Scientist: The target is a tetratricopeptide repeat-containing protein from Candidatus Chrysopegis kryptomonas, possibly a single domain of it: MPKEAVKIFEKIYETYPNTKEGMNSLFMLGFIHANELNDYKKAKIYYQKFIEKYPNSELATSAKFELENLGKEPEKIIQR

The starting binder is an antibody Fv: VH: QVQLVQSGAEVKKPGASVKVSCKASGYNVPVSIIHWVRQAPGQGLEWIGKIFMYFGLAHFNQKFEDRATLTVDRSTSTVYMELSSLRSEDTAVYYCAKQYRGILDYWGQGTTVTVSS VL: DIQMTQSPSSLSASVGDRVTITCRTSGNNYNTLAWYQQKPGKAPKLLIYNAANLRDAVPSRFSGSGSGTDYTLTISSLQPEDFATYYCQHYDDGQFTFGGGTKVEIK

This is the structural model for those sequences.
Amino acid sequence: MPKEAVKIFEKIYETYPNTKEGMNSLFMLGFIHANELNDYKKAKIYYQKFIEKYPNSELATSAKFELENLGKEPEKIIQR
Amino acid sequence: QVQLVQSGAEVKKPGASVKVSCKASGYNVPVSIIHWVRQAPGQGLEWIGKIFMYFGLAHFNQKFEDRATLTVDRSTSTVYMELSSLRSEDTAVYYCAKQYRGILDYWGQGTTVTVSS
Amino acid sequence: DIQMTQSPSSLSASVGDRVTITCRTSGNNYNTLAWYQQKPGKAPKLLIYNAANLRDAVPSRFSGSGSGTDYTLTISSLQPEDFATYYCQHYDDGQFTFGGGTKVEIK
Repeated sequence: MPKEAVKIFEKIYETYPNTKEGMNSLFMLGFIHANELNDYKKAKIYYQKFIEKYPNSELATSAKFELENLGKEPEKIIQR
Repeated sequence: QVQLVQSGAEVKKPGASVKVSCKASGYNVPVSIIHWVRQAPGQGLEWIGKIFMYFGLAHFNQKFEDRATLTVDRSTSTVYMELSSLRSEDTAVYYCAKQYRGILDYWGQGTTVTVSS
Repeated sequence: DIQMTQSPSSLSASVGDRVTITCRTSGNNYNTLAWYQQKPGKAPKLLIYNAANLRDAVPSRFSGSGSGTDYTLTISSLQPEDFATYYCQHYDDGQFTFGGGTKVEIK
């Protein structure tokens, strides 16, 4: 299910990058890799790409927070 | 600090529905996944389902798929779990919990739902 | 459909005893196995994540080990505050599954 969801989100982002759906899909790619697939290397790539492409979006602050805390232990996540 | 605060205890009759709320705060709430887990008296933990708060996308344990509904109110950072067609075996404490990776790192205080005739 | 077999379902032990609890999964996982402690009337509390990593502030007498299908939680020297029910939890393909629980009682 998570791996199939990744394929769908990749297709949406690649096809419609200048839409809210495309932006949301790129964020979801970072989130799923970090939280469902435990693939922090890919999660980092997707979150960095999100911040680069959508720096003024409502999710940009969330993407920066996730990137900063990627791979940290649960008790060591810094809240801002 | 991370907080998950649940609504109060409910007493219901068989055949009714119950809706339990879980308000989240103290972290990056919009991008979190909230789970619901129940525990009948003297029994173990049973996973009901989860919802991604930002998108309102829910997934369920197959056992509950036809009776459970998860919704989110993003403006209040609140998740709602509704269970319909209640039976006496649905008597349990219902917990919400926050996902971090493959674990549930913070839990609500629990909501007791009693189903009795 | 991951099934979790947790054993024993209960045990009686004295303060100072070494306690071992096992959890077997019906399929391999990616070290997403977690252990929780639950005391009566309280929500479960995360002890161990990724099979062997202790959560901060969890006493070092707790340890986790295992991989693939077989996992253990060990308490090296049982303390009075450790009498509780312990649950393993597995995450696979978007689904969460809990073991049946192990109640640790004072002898």

How does it sit on the target?

Colleague: It has no reliably predicted position. All structures and binding effects here come from prediction, not measurement. I mark binder residues HC or LC, for heavy or light chain, and number each chain sequentially.

Scientist: I need a binder at least as good as the start. Does the mutant with HC Phe52→Tyr, LC Leu33→Ile and LC Asp93→Glu clear that bar?

Colleague: Yes, it is predicted to surpass it and becomes the reference, the design that further mutations build on. A defined pose appears, with HC Tyr52 against target Met28 and Phe31 and hydrogen-bonded to Glu36. LC Ile33 makes no stable contact, and LC Glu93 only grazes target Met1 and Pro2. The new hydroxyl plausibly anchors the pose, though the mutations come together.

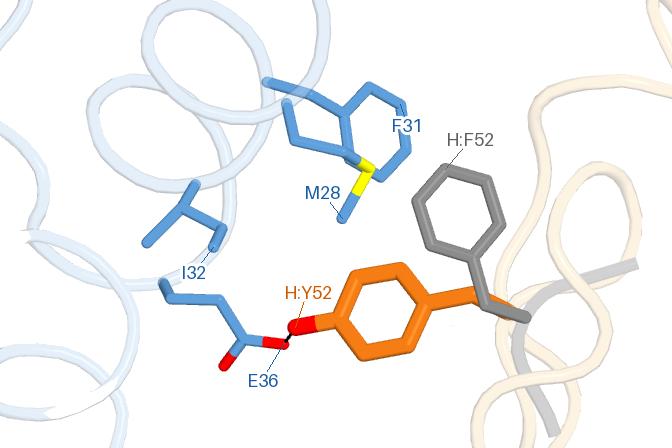
HC Phe52→Tyr, with the old side chain gray, the new one orange, and target Met28, Phe31 and Glu36 blue. Throughout, dashed lines are the polar contacts of just the one model drawn; only those that persist from model to model count as bonds in the text.

Scientist: What happens to binding with HC Arg101→Lys and LC Arg55→Tyr?

Colleague: Predicted binding decreases, and the pose becomes uncertain. In the reference, HC Arg101 lies against target Tyr40 and hydrogen-bonds to it, while LC Arg55 has no lasting contact. Lysine may be a poor substitute for that flat guanidinium group.

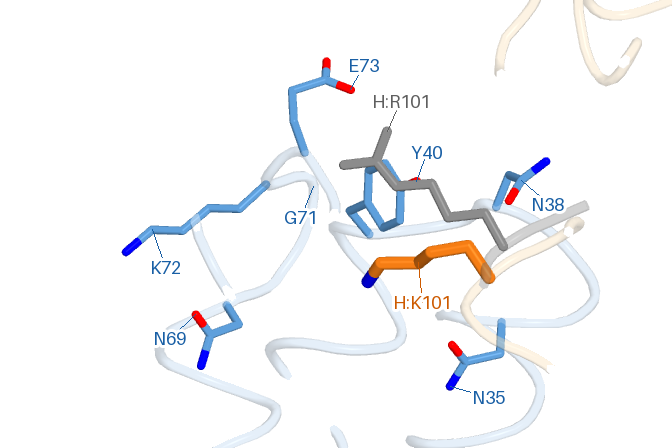
HC Arg101→Lys near target Asn35, Tyr40 and Asn69.

Scientist: Is HC His59→Val with LC Gly94→Ile likely to gain or lose affinity?

Colleague: It is expected to lose a great deal, with no dependable pose. HC His59 has no steady partner, but LC Gly94 brushes target Pro2 and Glu36. A branched side chain there might crowd the interface or distort the loop.

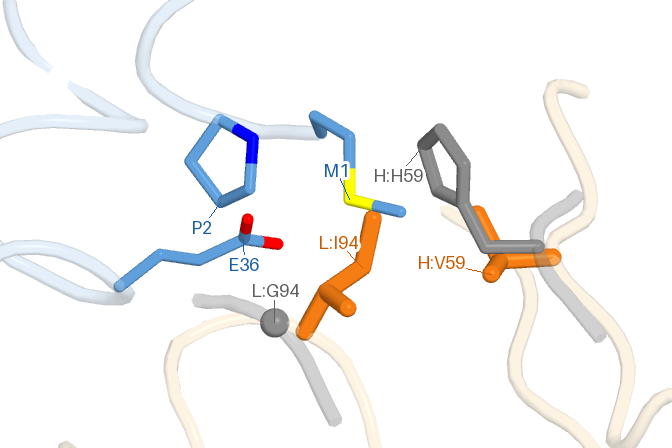
LC Gly94→Ile and HC His59→Val with target Met1, Pro2 and Glu36.

Scientist: Does LC Asp56→Glu gain or lose affinity against the reference?

Colleague: Neither; predicted affinity is about the same, so aspartate stays. The glutamate rests on target Glu75 and forms a backbone hydrogen bond, where aspartate has no consistent contact. Bringing like charges together may offset the gain.

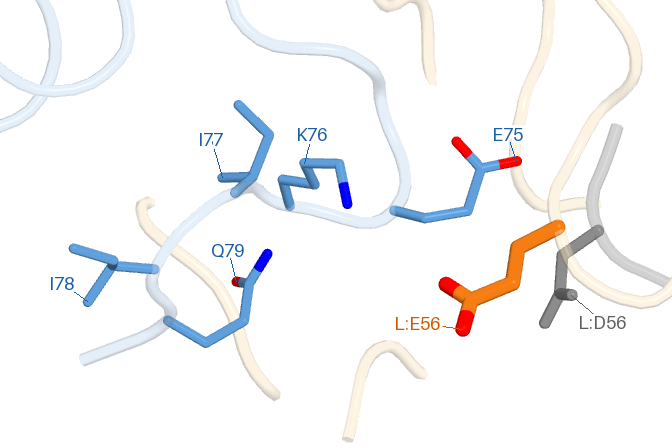
LC Asp56→Glu beside target Glu75 through Gln79.

Scientist: Would HC Lys50→Arg with HC Gln99→Tyr bind better or worse?

Colleague: About the same in the model, and the reference stands. Either base at HC 50 forms a salt bridge with target Glu36. HC Tyr99 hydrogen-bonds to the backbone of target Asn35, which glutamine only skims. However, HC Asn28 loses its packing on target Phe65, as does LC Tyr91 on target Glu36, perhaps cancelling the benefit.

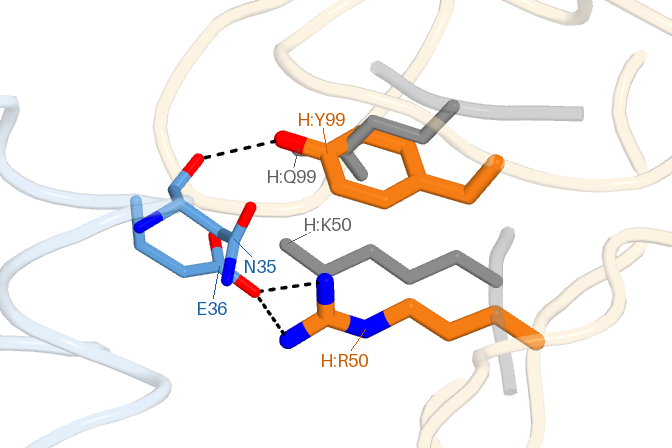
HC Gln99→Tyr and HC Lys50→Arg with target Asn35 and Glu36.

Scientist: Do HC Tyr52→Ser, HC Tyr100→Pro and HC Tyr106→Trp reduce the binder's hold?

Colleague: Yes, the predicted hold is reduced, and no clear pose remains. Serine lacks the ring that covers target Met28 and Phe31. Proline replaces a tyrosine that rests on target Pro74 and hydrogen-bonds to the Lys72 backbone. Either loss could matter, whereas HC Tyr106 has no stable contact to lose.

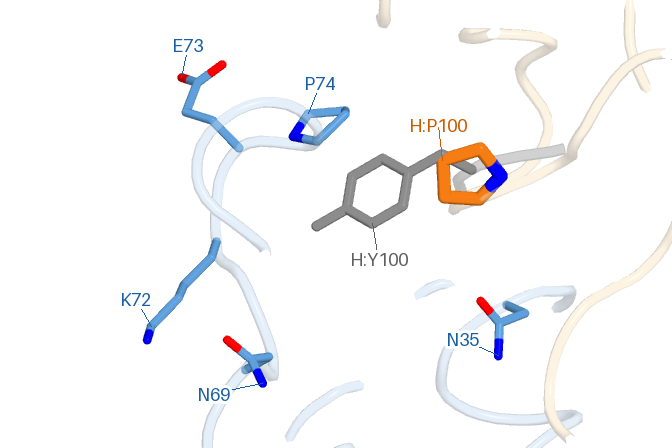
HC Tyr100→Pro near target Lys72, Glu73 and Pro74.

Scientist: Does LC Tyr91→Leu at least match the reference?

Colleague: Yes, it is predicted to surpass it and is carried forward. Leucine keeps the packing on target Glu36 without tyrosine's hydrogen bond. HC Tyr100 gains a hydrogen bond to the backbone of target Asn69, while HC Arg101 trades its bond to target Tyr40 for a backbone bond to Asn35 and packing on Ala34. The smaller residue may let that HC loop settle better.

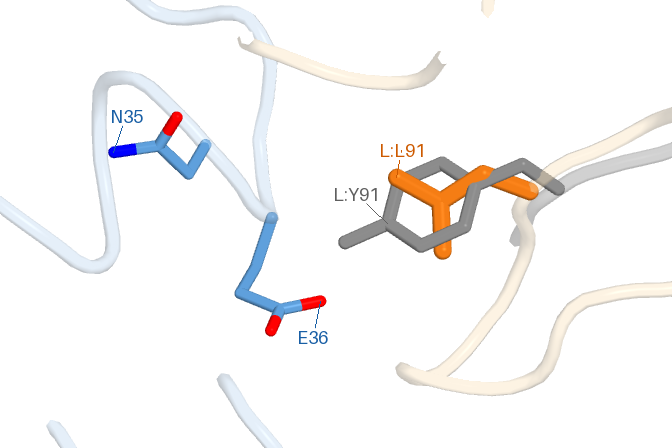
LC Tyr91→Leu beside target Asn35 and Glu36.

Scientist: What happens if I introduce HC Tyr52→Asn, HC Phe55→Leu and LC Glu93→Ser?

Colleague: Computed binding drops sharply, and the binder has no settled placement. This removes the HC Tyr52 ring along with HC Phe55, which lies on target Asn24, Phe27 and Met28. LC Glu93 is peripheral, so lost aromatic cover of this largely hydrophobic patch seems the likelier cause.

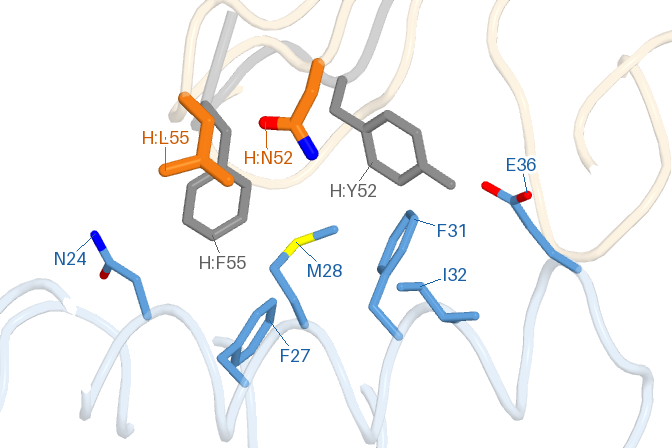
HC Phe55→Leu and HC Tyr52→Asn with target Phe27, Met28, Phe31 and Glu36.

Scientist: How do you assess affinity with HC Ser32→Arg, HC Asp105→Glu and LC Tyr49→Phe?

Colleague: It is expected to fall. HC 32 swaps a glancing contact with target Phe31 for one with Glu66, HC Glu105 sits more fully on target Pro74, and LC Phe49 still covers target Glu73 and Pro74. HC Val29 also reaches target Phe65. These contacts don't explain the loss.

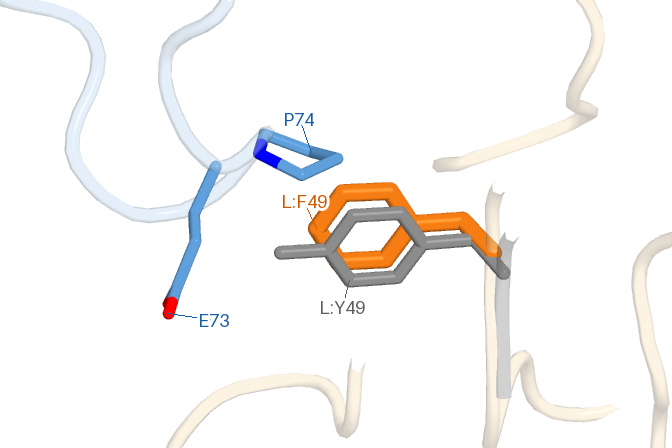
LC Tyr49→Phe beside target Glu73 and Pro74.

Scientist: Does HC Val31→Ile with HC Phe55→Tyr gain or lose affinity?

Colleague: It loses predicted affinity, and the pose shifts. HC Ile31 keeps target Phe27 but exchanges Ser62 for Met28 and Leu59. HC Tyr55 leaves phenylalanine's patch for target Phe9, hydrogen-bonding to Ser25 and the Glu21 backbone. HC Tyr52 slips off target Phe31, and HC Tyr54 loses its bond to target Glu58. Accommodating the added bulk and hydroxyl may displace these neighbours.

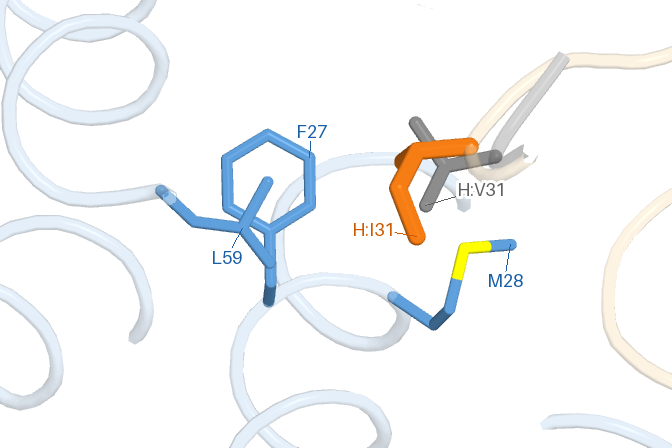
HC Val31→Ile near target Phe27, Met28 and Leu59, with the old binder laid onto the new pose.

Scientist: Would HC Phe55→Val with HC Gly102→Ala bind better or worse?

Colleague: Worse than the reference, by prediction. HC Val55 keeps target Met28 but not Asn24 or Phe27, suggesting it is too small to span the patch. HC Ala102 loses glycine's faint touch on target Asn35, and LC Leu91 comes off target Glu36.

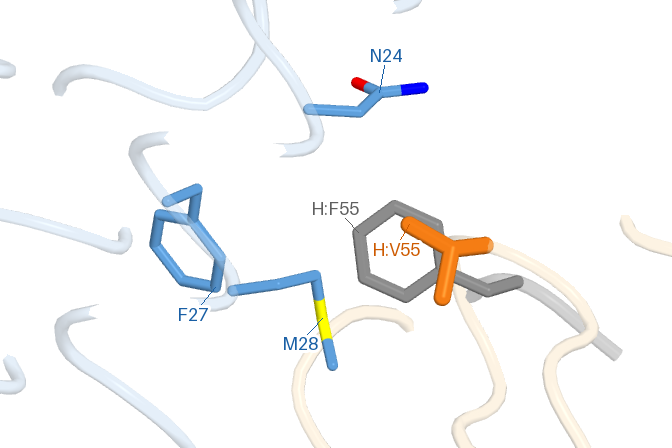
HC Phe55→Val with target Asn24, Phe27 and Met28.

Scientist: Do HC Pro30→Arg and HC Gly102→Arg weaken the hold?

Colleague: No, the modelled hold becomes firmer, making this the reference. Where proline has no steady contact, HC Arg30 hydrogen-bonds to the backbone of target Glu58. HC Arg102 bonds to the backbone of target Glu36 and leans on Asn38. HC Tyr27 and Asn28 gain contacts with target Phe65 and Glu66 respectively, though LC Asp56 nears the like charge of target Glu75. Long, positive side chains probably suit these acidic surroundings, but neither arginine can be credited alone.

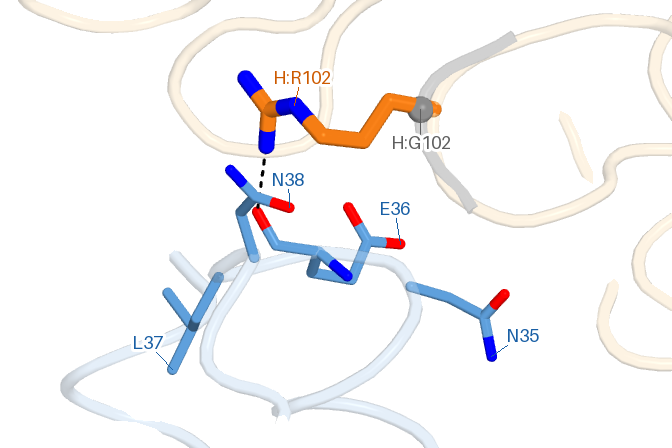
HC Gly102→Arg beside target Asn35 through Asn38.

Scientist: Is HC Tyr54→Asp with LC Tyr49→Trp at least as good as that?

Colleague: No, it is predicted to fall far short. HC Tyr54 lies on target Glu58 and Leu59 and hydrogen-bonds to Glu58; aspartate bonds to target Asn24 instead, possibly repelled by the glutamate. LC Trp49 retains target Glu73 and Pro74, but the pose moves, and HC Tyr27 and Asn28 leave target Phe65.

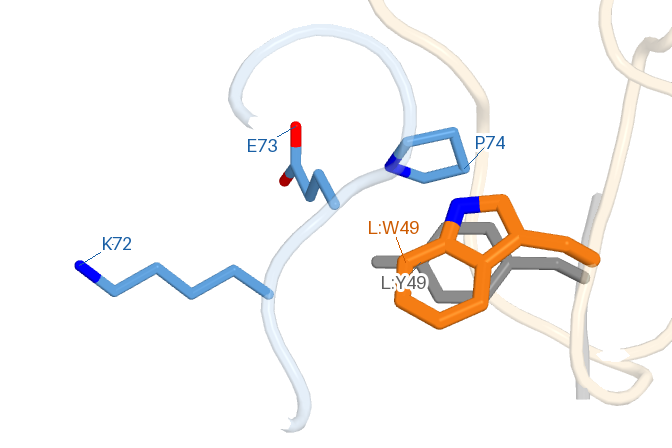
LC Tyr49→Trp near target Lys72, Glu73 and Pro74.

Scientist: What do HC Ile33→Phe, HC Tyr100→Asn and HC Arg102→Gln do to binding?

Colleague: Predicted binding decreases greatly. HC Asn100 keeps target Pro74 but loses Ile77 and the Lys72 backbone bond. HC Gln102 moves its hydrogen bond to the backbone of target Ala34, and HC Phe33 touches target Glu36 as well as Phe31. HC Tyr27 and Asn28 again lose target Phe65, so the disturbance seems to spread beyond the mutated sites.

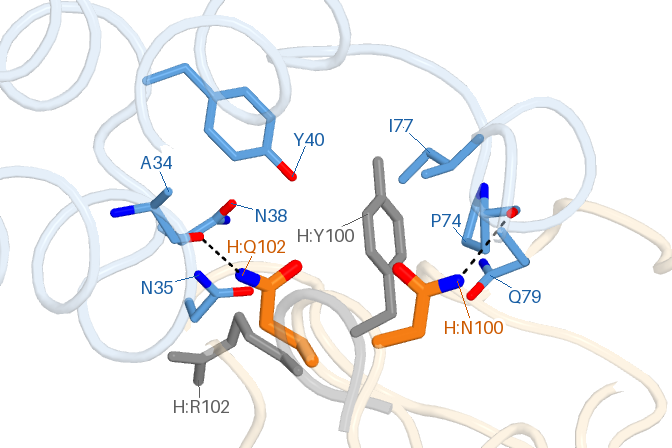
HC Tyr100→Asn and HC Arg102→Gln with target Ala34, Asn38, Pro74 and Ile77.

Scientist: Is LC Thr32→Asp with LC Glu93→Asn likely to gain or lose affinity?

Colleague: It is expected to gain, and both mutations are kept. LC 32 still has no stable contact, and LC 93 still just grazes target Met1 and Pro2. The benefit may be indirect: LC Tyr30 now rests on target Leu37 and Asn38, and the close approach of like charges between LC Asp56 and target Glu75 disappears.

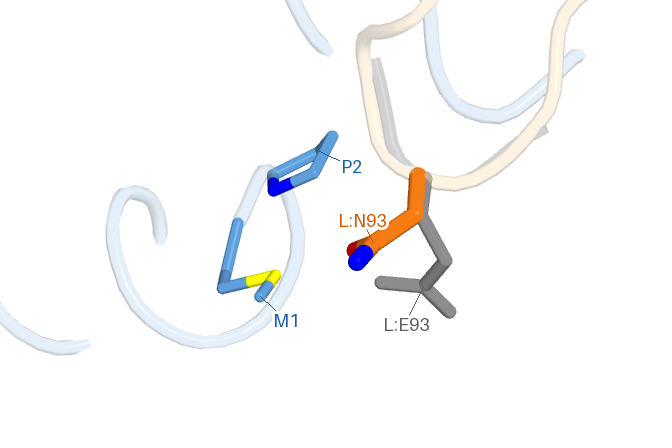
LC Glu93→Asn beside target Met1 and Pro2.

Scientist: Does LC Asn29→Val gain or lose against that reference?

Colleague: It loses predicted affinity. Neither residue steadily contacts the target, but neighbouring LC Tyr30 comes off target Leu37 and Asn38. Asparagine may support the loop shape that presents this ring.

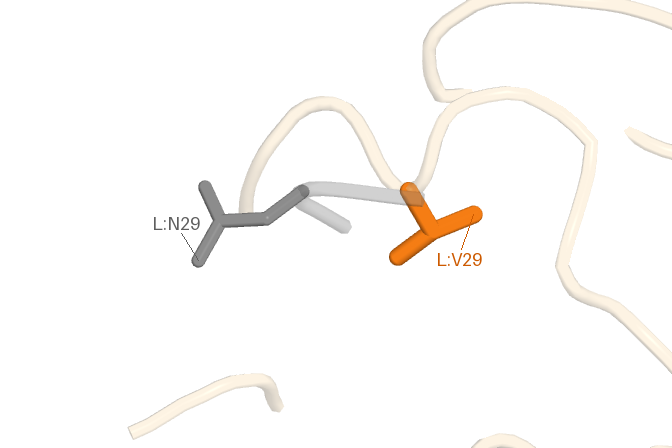
LC Asn29→Val, with the old binder laid onto the new pose and no target residue close enough to draw.

Scientist: Which design is best overall?

Colleague: The one carrying HC Pro30→Arg, Phe52→Tyr and Gly102→Arg, with LC Thr32→Asp, Leu33→Ile, Tyr91→Leu and Asp93→Asn. It is predicted to bind far better than the start, with moderate confidence in its interface: VH: QVQLVQSGAEVKKPGASVKVSCKASGYNVRVSIIHWVRQAPGQGLEWIGKIYMYFGLAHFNQKFEDRATLTVDRSTSTVYMELSSLRSEDTAVYYCAKQYRRILDYWGQGTTVTVSS VL: DIQMTQSPSSLSASVGDRVTITCRTSGNNYNDIAWYQQKPGKAPKLLIYNAANLRDAVPSRFSGSGSGTDYTLTISSLQPEDFATYYCQHLDNGQFTFGGGTKVEIK

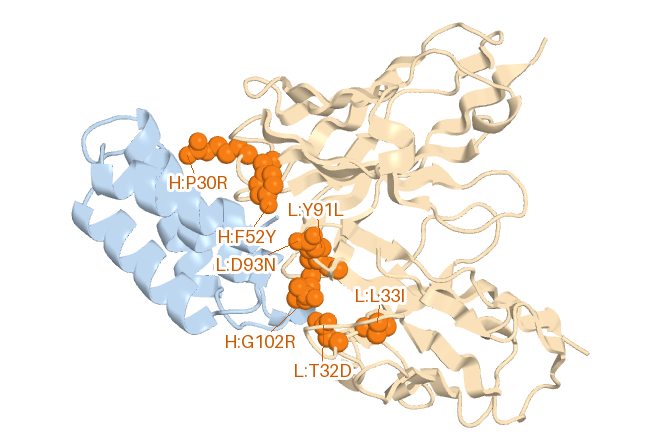
The final complex, with the target pale blue, the binder pale orange, and side chains that differ from the start as orange spheres.

Scientist: So what does this target want from a binder?

Colleague: The predictions favor aromatic cover of target Phe27, Met28 and Phe31, supplied by HC Tyr52 and Phe55 and flanked by compact, hydrophobic HC Val31 and Ile33. They also favor tyrosines that both pack and hydrogen-bond: HC Tyr52 bonds to target Glu36, HC Tyr54 to target Glu58, and HC Tyr100 to the backbone of target Lys72.

Around these, they favor long basic residues: HC Lys50 pairs with target Glu36, while HC Arg30, Arg101 and Arg102 reach the target's backbone. At the edges, HC Tyr27 and Asn28 meet target Phe65, LC Tyr30 meets target Leu37 and Asn38, and LC Tyr49 meets target Glu73 and Pro74. Leucine is preferred to tyrosine at LC 91, and asparagine to valine at LC 29.

The predictions argue against shrinking HC Tyr52, Tyr54 or Tyr100, replacing HC Phe55 or Arg101, and adding bulk at LC Gly94. Those warnings come from combined mutations, so each position's share remains an inference.